# Side-chain replacements in a minibinder against PemK

The bacterial growth inhibitor PemK poses a mixed chemical problem: its site combines nonpolar side chains, exposed backbone groups and positive charges. A binder must cover the oily surface while compensating polar groups for the water they lose.

Target sequence: MGKFAISRASLRVGEVVLVSFPFSNLQGQKVRPALVLAKAELDDIILCQITSRPYTSKLAIRIRLDDFTKGSLPVVSYVRPNKLFTANSSIIKKTAGQLTLTVTKSILKSVRSLFIL

Starting 87-residue minibinder: SAAEELLKFLKKHGYPYSSKFKKKVKENPKLAKKLLKALKKLQKAREKGEETSEAREDFMDAYIEIVIYDFGDGKTIITEARDEDDQ

Computed backbone of the complex, before any changes:
Amino acid sequence: MGKFAISRASLRVGEVVLVSFPFSNLQGQKVRPALVLAKAELDDIILCQITSRPYTSKLAIRIRLDDFTKGSLPVVSYVRPNKLFTANSSIIKKTAGQLTLTVTKSILKSVRSLFIL
Amino acid sequence: SAAEELLKFLKKHGYPYSSKFKKKVKENPKLAKKLLKALKKLQKAREKGEETSEAREDFMDAYIEIVIYDFGDGKTIITEARDEDDQ
Repeated sequence: MGKFAISRASLRVGEVVLVSFPFSNLQGQKVRPALVLAKAELDDIILCQITSRPYTSKLAIRIRLDDFTKGSLPVVSYVRPNKLFTANSSIIKKTAGQLTLTVTKSILKSVRSLFIL
Repeated sequence: SAAEELLKFLKKHGYPYSSKFKKKVKENPKLAKKLLKALKKLQKAREKGEETSEAREDFMDAYIEIVIYDFGDGKTIITEARDEDDQ
């Protein structure tokens, strides 16, 4: 049986998760929110960063309490579609919430636009 | 106590909280102090019309520590933060 902190099968696109970044900002390891964009093979997931800093780039997508169907974040936050990364699901400490389908689709559209040839 | 000060601050500034959150901060005075410090910094910056990025990051950090130590299903303990910082 073993320990199942977060099951890969339970993660969904549009889920906001709390992940451990080893050296994300020279303050040592920090737990930060991130958005699940896709599942990959072997329990890997594709995510993008979420920041609480006001972020005025045209790429940033603001998320507020009303943009969650479950859970929330404590301050208005910004999804950074251009800050993608792949990680094993083992870095996920906890699920913080789930975004609406509408906002999730908007974010995915922004991510796809990075790859226009 | 640190927890009582935090809970009073939350009530004064319109941040609702659950009984589960109340219990958690009473059991963890270091976390309560950290969260209270971050909220006071945020509120002071808002009142002065000053930039809030550092205060918001401090608040997020403290919140995440509470959520990680919350052994529930991940429900929000603080249901709404003010979003007056969108400028």

All structures and outcomes here are computed, and none has been confirmed by experiment. Each mutant is built from and compared with the incumbent, the best binder so far.

## 1. Positions 56 and 63

With asparagine in place of Arg56 and tryptophan in place of Tyr63, the mutant's predicted grip is about the same as before. Position 56 loses hydrogen bonds to the target backbone at Ser52 and Val76, while Trp63 reaches beyond target Pro74 to Leu18 and Leu73. Loss and gain may cancel in the shifted pose; the starting design stays.

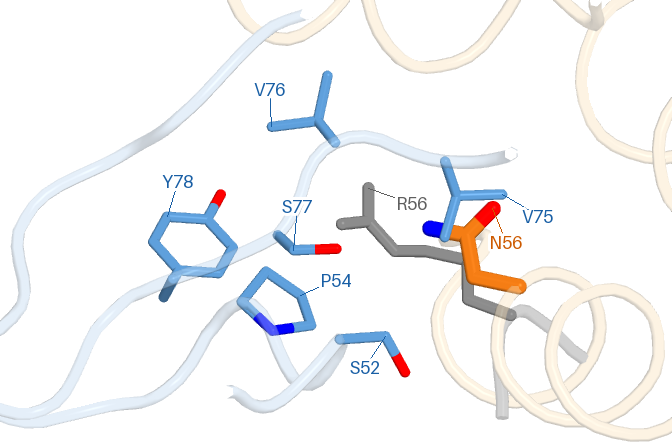
Asparagine (orange) in place of Arg56 (gray), with target Ser52, Val75 and Val76 (blue). In every panel, a dashed line is a polar contact in that particular model; the description keeps to bonds found in a majority of the models.

## 2. Positions 59 and 77

What valine in place of Phe59 and leucine in place of Ile77 do is greatly boost predicted binding. Val59 still rests against target Pro74 and Val75, and Leu77 only grazes target Lys93. The binder shifts, bringing its Met60 against target Pro33. A better overall fit may be responsible, and both replacements are kept.

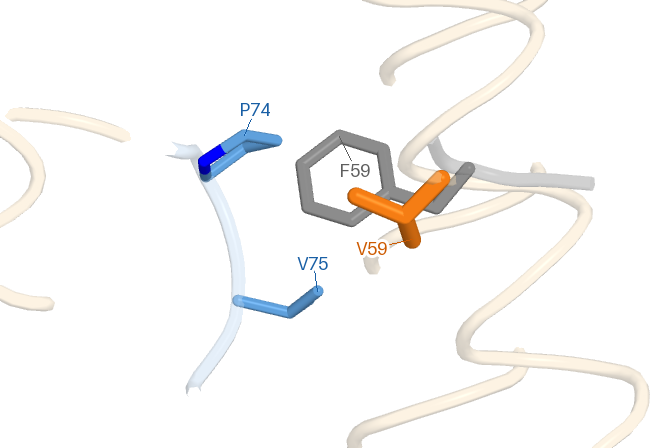
Valine in place of Phe59, with target Pro74 and Val75.

## 3. Positions 16 and 57

Introduced together, aspartate in place of Pro16 and tyrosine in place of Glu57 are a setback for modelled binding. Position 16 leaves target Leu65, and position 57 trades its salt bridge with target Arg53 for a hydrogen bond to target Arg32. Either loss could matter.

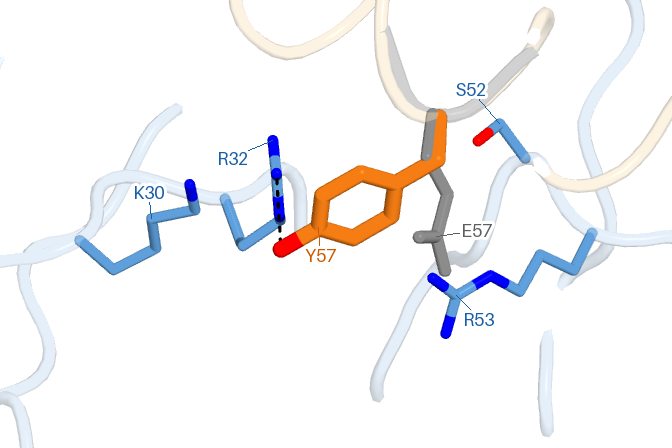
Tyrosine in place of Glu57, with target Arg32 and Arg53.

## 4. Positions 53, 63 and 67

With glutamate in place of Ser53, phenylalanine in place of Tyr63 and glycine in place of Val67, the computed grip is far looser. The binder sits differently, and position 67 no longer packs against target Leu18 and Lys94. Glycine, which lacks a side chain and destabilizes helices, is a plausible cause.

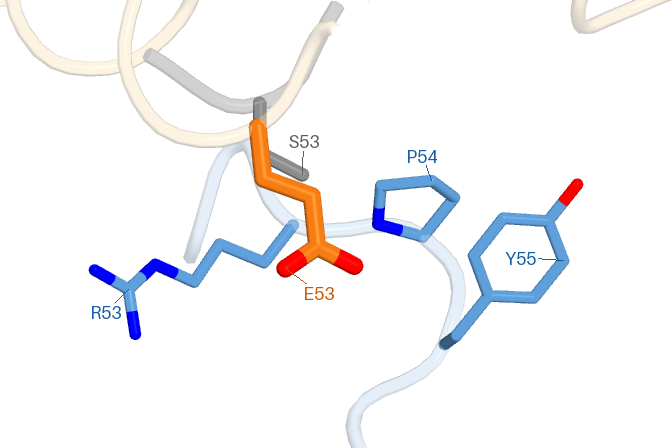
Glutamate in place of Ser53, with target Arg53 and Pro54.

## 5. Positions 15 and 76

The effect of glutamine in place of Tyr15 and lysine in place of Thr76 is a large boost to predicted binding. Where tyrosine only brushes target Pro74, Gln15 hydrogen-bonds to target Ser72 and the Leu73 backbone. Lys76 has no lasting target contact, so the amide seems the likelier contributor, although the pose also shifts. This mutant becomes the incumbent.

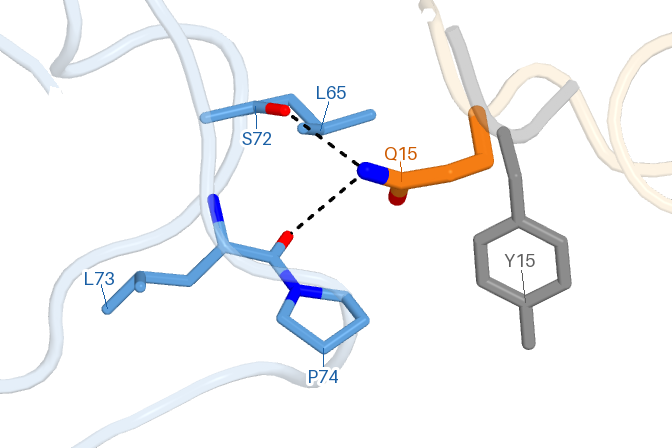
Glutamine in place of Tyr15, with target Ser72, Leu73 and Pro74.

## 6. Positions 15, 67 and 81

In this binder, tyrosine in place of Gln15, glycine in place of Val67 and proline in place of Ala81 are a major setback for expected binding. The pose changes, and both Gln15's hydrogen bonds and Val67's packing disappear, probably compounding the damage. Position 81 has no steady partner either way.

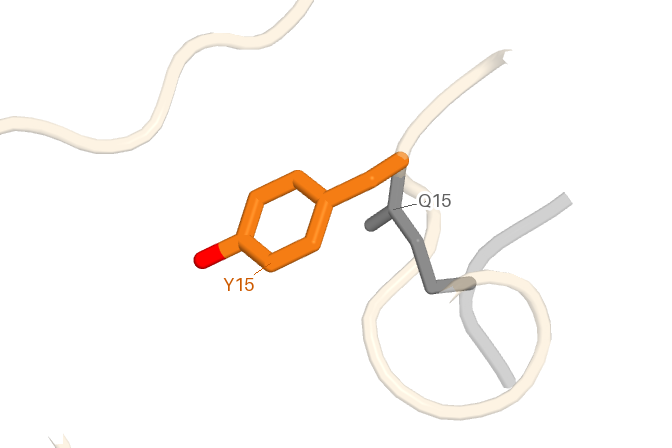
Tyrosine in place of Gln15, with the old binder overlaid on the new pose.

## 7. Positions 52, 56 and 57

With lysine in place of Thr52, leucine in place of Arg56 and isoleucine in place of Glu57, the predicted grip is far looser. No reliable pose emerges, so the new contacts are unknown. Hydrocarbon side chains cannot reproduce Arg56's hydrogen bond to the target Val76 backbone or Glu57's salt bridge with target Arg53, which may explain the decline.

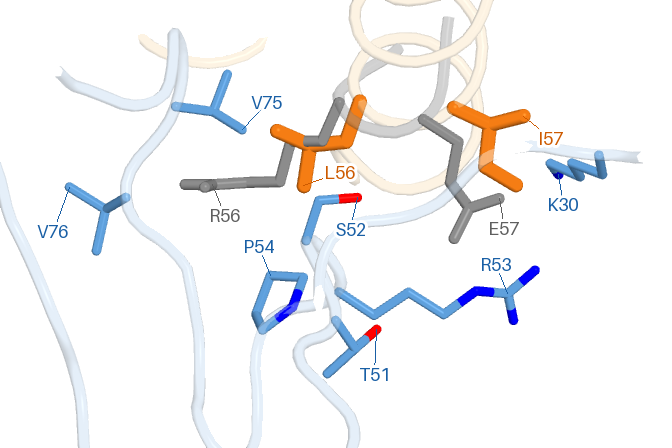
Leucine in place of Arg56 and isoleucine in place of Glu57, overlaid on the earlier pose with target Arg53 and Val76.

## 8. Positions 63, 68 and 87

What tryptophan in place of Tyr63, leucine in place of Ile68 and asparagine in place of Gln87 do is boost modelled binding. The larger ring adds target Leu18 and Leu73 to its contacts, and Leu68 settles against target Val31 and Lys94. Asn87 hydrogen-bonds to the target backbone at Ser72 and Ala96, while binder Asp86 gains a salt bridge with target Lys94. The replacements cannot be credited separately, and all carry forward.

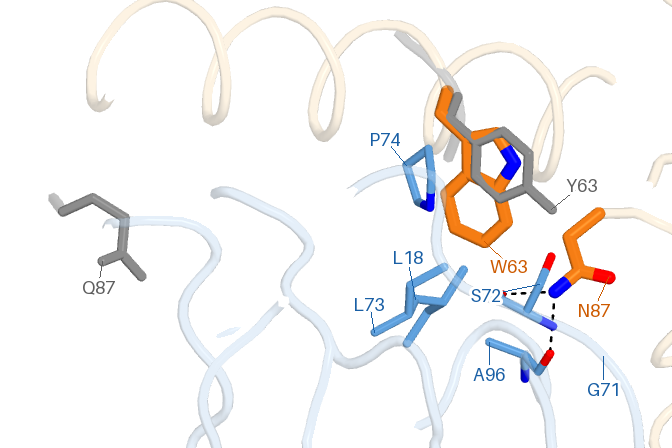
Asparagine in place of Gln87 and tryptophan in place of Tyr63, with target Leu18, Ser72 and Ala96 and the old binder overlaid on the new pose.

## 9. Positions 72 and 81

Introduced together, valine in place of Gly72 and proline in place of Ala81 are neutral for predicted binding. Neither loop position holds the target firmly before or after, which may explain the tolerance. The incumbent stays.

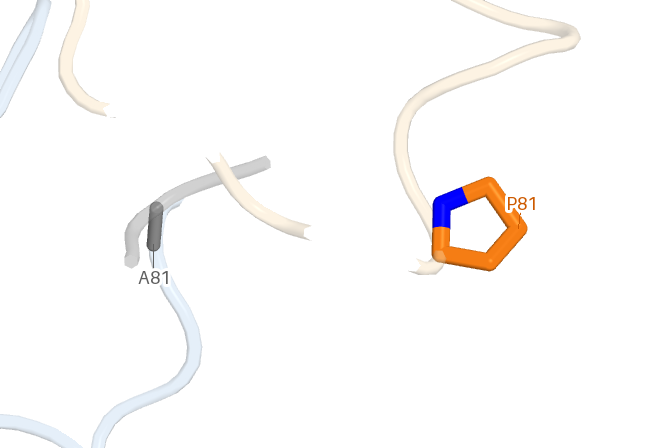
Proline in place of Ala81, with the old binder overlaid on the new pose.

## 10. Positions 78 and 87

With valine in place of Ile78 and isoleucine in place of Asn87, the computed grip is essentially unchanged. Position 78 remains unengaged, position 87 loses its hydrogen bonds, and binder Trp63 leaves target Leu18 and Leu73. Binder Leu68 gains target Lys93, but the contacts do not clearly explain the tie. Neither replacement is kept.

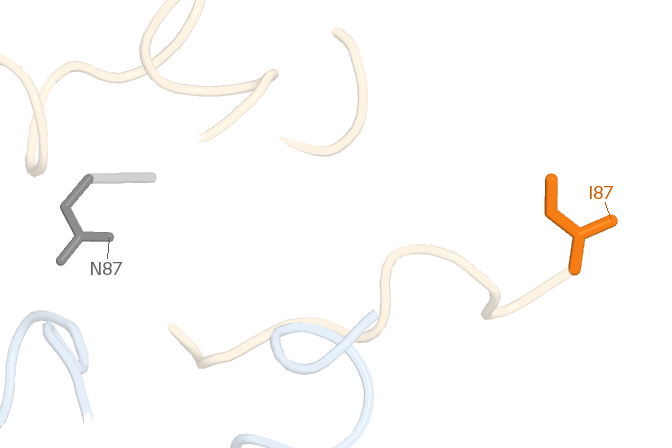
Isoleucine in place of Asn87, with the old binder overlaid on the new pose.

## 11. Positions 64 and 76

The effect of tyrosine in place of Ile64 and arginine in place of Lys76 is to reduce predicted binding sharply. Tyr64 retains target Leu18 and Val31 and adds Pro33, but binder Met60 and Trp63 both lose target Leu73. Since Arg76 has no stable target contact, the bulky, polar-tipped ring may fit this nonpolar patch poorly.

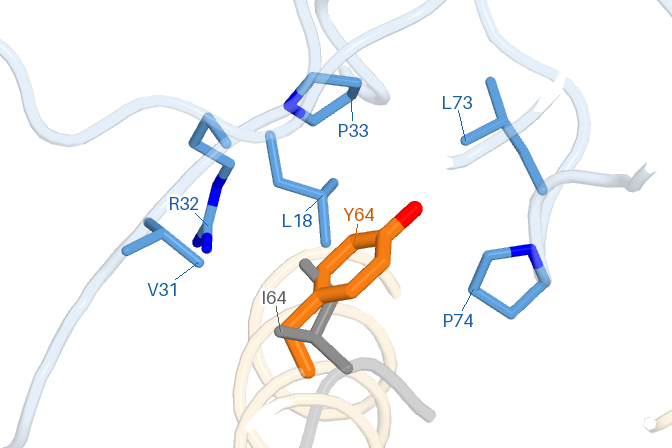
Tyrosine in place of Ile64, with target Leu18, Val31 and Pro33.

## 12. Positions 68, 81 and 87

In this binder, phenylalanine in place of Leu68, tryptophan in place of Ala81 and glutamate in place of Asn87 are a setback for expected binding. Phe68 spreads onto target Leu18 and Lys93, and Trp81 reaches target Ile92. However, binder Ile64 loses target Leu18, and the polar contacts of binder positions 86 and 87 vanish. Added bulk may unseat the binder.

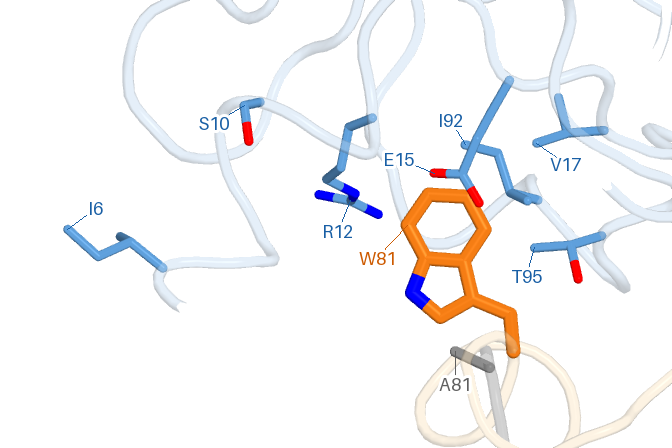
Tryptophan in place of Ala81, with target Ile6 and Ile92.

## 13. Positions 67 and 80

With methionine in place of Val67 and serine in place of Glu80, the modelled grip is no tighter or looser. Met67 gives up target Lys94 but still covers Leu18, which may suffice; position 80 remains unengaged. The incumbent stands.

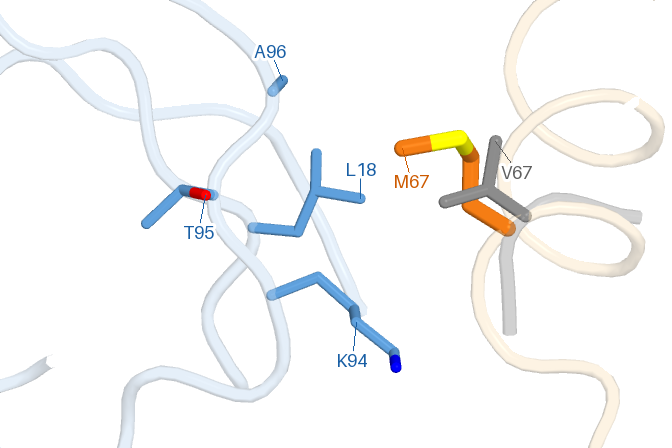
Methionine in place of Val67, with target Leu18 and Lys94.

## 14. Positions 59 and 68

What isoleucine in place of Val59 and tyrosine in place of Leu68 do is greatly reduce predicted binding. Ile59 keeps the same partners, whereas Tyr68 exchanges target Val31 and Lys94 for Lys93. Binder Val67 loses target Leu18, and binder Asp86 loses its salt bridge, suggesting that the ring displaces the helix.

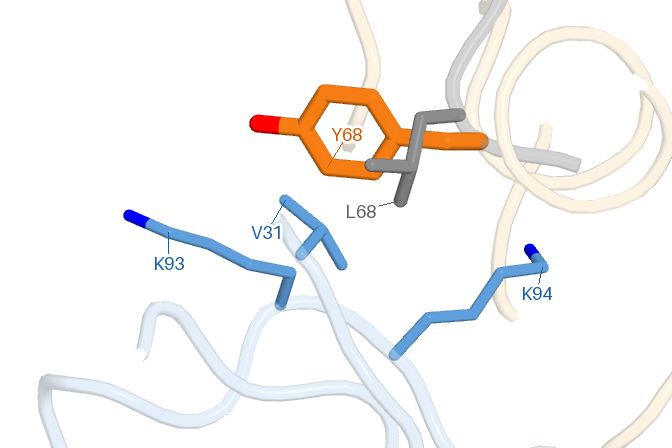
Tyrosine in place of Leu68, with target Val31, Lys93 and Lys94.

## 15. Positions 54 and 57

Introduced together, glutamine in place of Glu54 and aspartate in place of Glu57 are neutral for computed binding. Asp57 preserves the salt bridge with target Arg53, suggesting that charge matters more than length. Gln54 adds a hydrogen bond to that arginine without evident benefit, and neither replacement is kept.

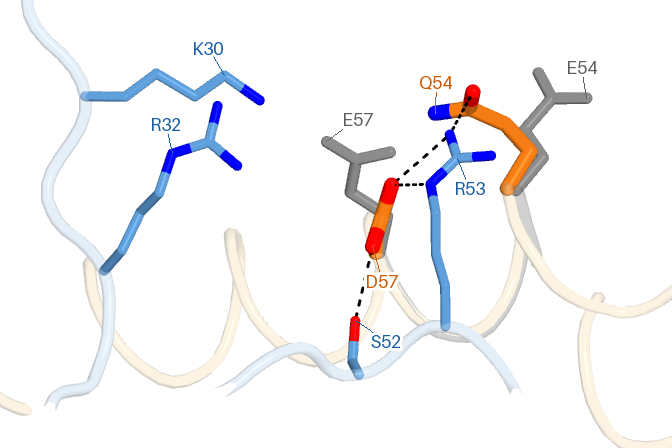
Aspartate in place of Glu57 and glutamine in place of Glu54, with target Ser52 and Arg53.

## 16. Positions 57 and 76

With phenylalanine in place of Glu57 and tryptophan in place of Lys76, the predicted grip is looser. Phe57 leaves target Arg53 to lie against target Lys30, which loses its salt bridge with binder Asp61. Trp76 finds no steady partner, so lost charge pairing is the likelier cause.

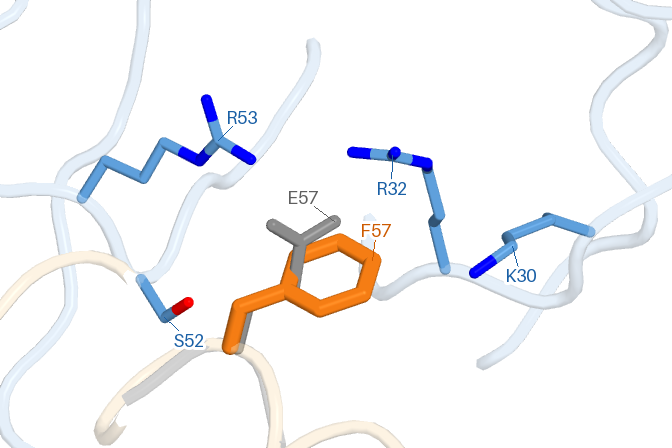
Phenylalanine in place of Glu57, with target Lys30 and Arg53.

## What PemK wants from a binder

Mutant 8 is the best design, predicted to bind far better than the start. It combines the replacements of mutants 2, 5 and 8.

Final sequence: SAAEELLKFLKKHGQPYSSKFKKKVKENPKLAKKLLKALKKLQKAREKGEETSEAREDVMDAWIEIVLYDFGDGKKLITEARDEDDN

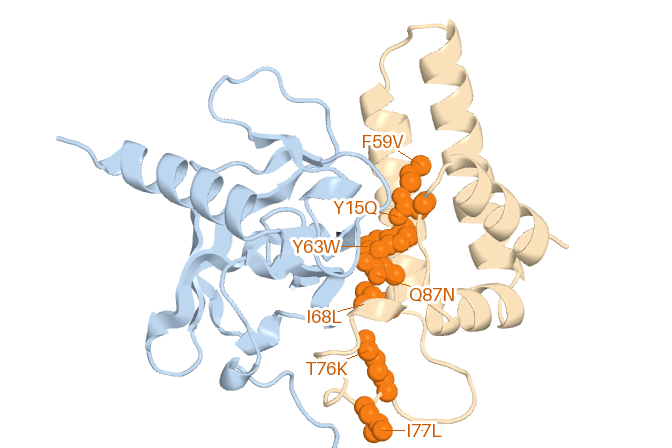
The final complex, with the target pale blue, the binder pale orange and side chains that differ from the start as orange spheres.

The predictions favor a nonpolar face on the binder's fourth helix: Val59, Met60 and Trp63 around target Pro74, followed by Ile64, Val67 and Leu68 across target Leu18 and Val31. Alongside it, they favor an acid at 57 for target Arg53, with binder Asp61 pairing with target Lys30 and Arg32. Binder Gln15, Arg56 and Asn87 hydrogen-bond to the target backbone, although Asn87 appears dispensable.

The predictions disfavor glycine at binder position 67, aromatic rings at 64 or 68, and loss of the negative charge at 57. Each of these preferences is inferred from mutants carrying several replacements at once.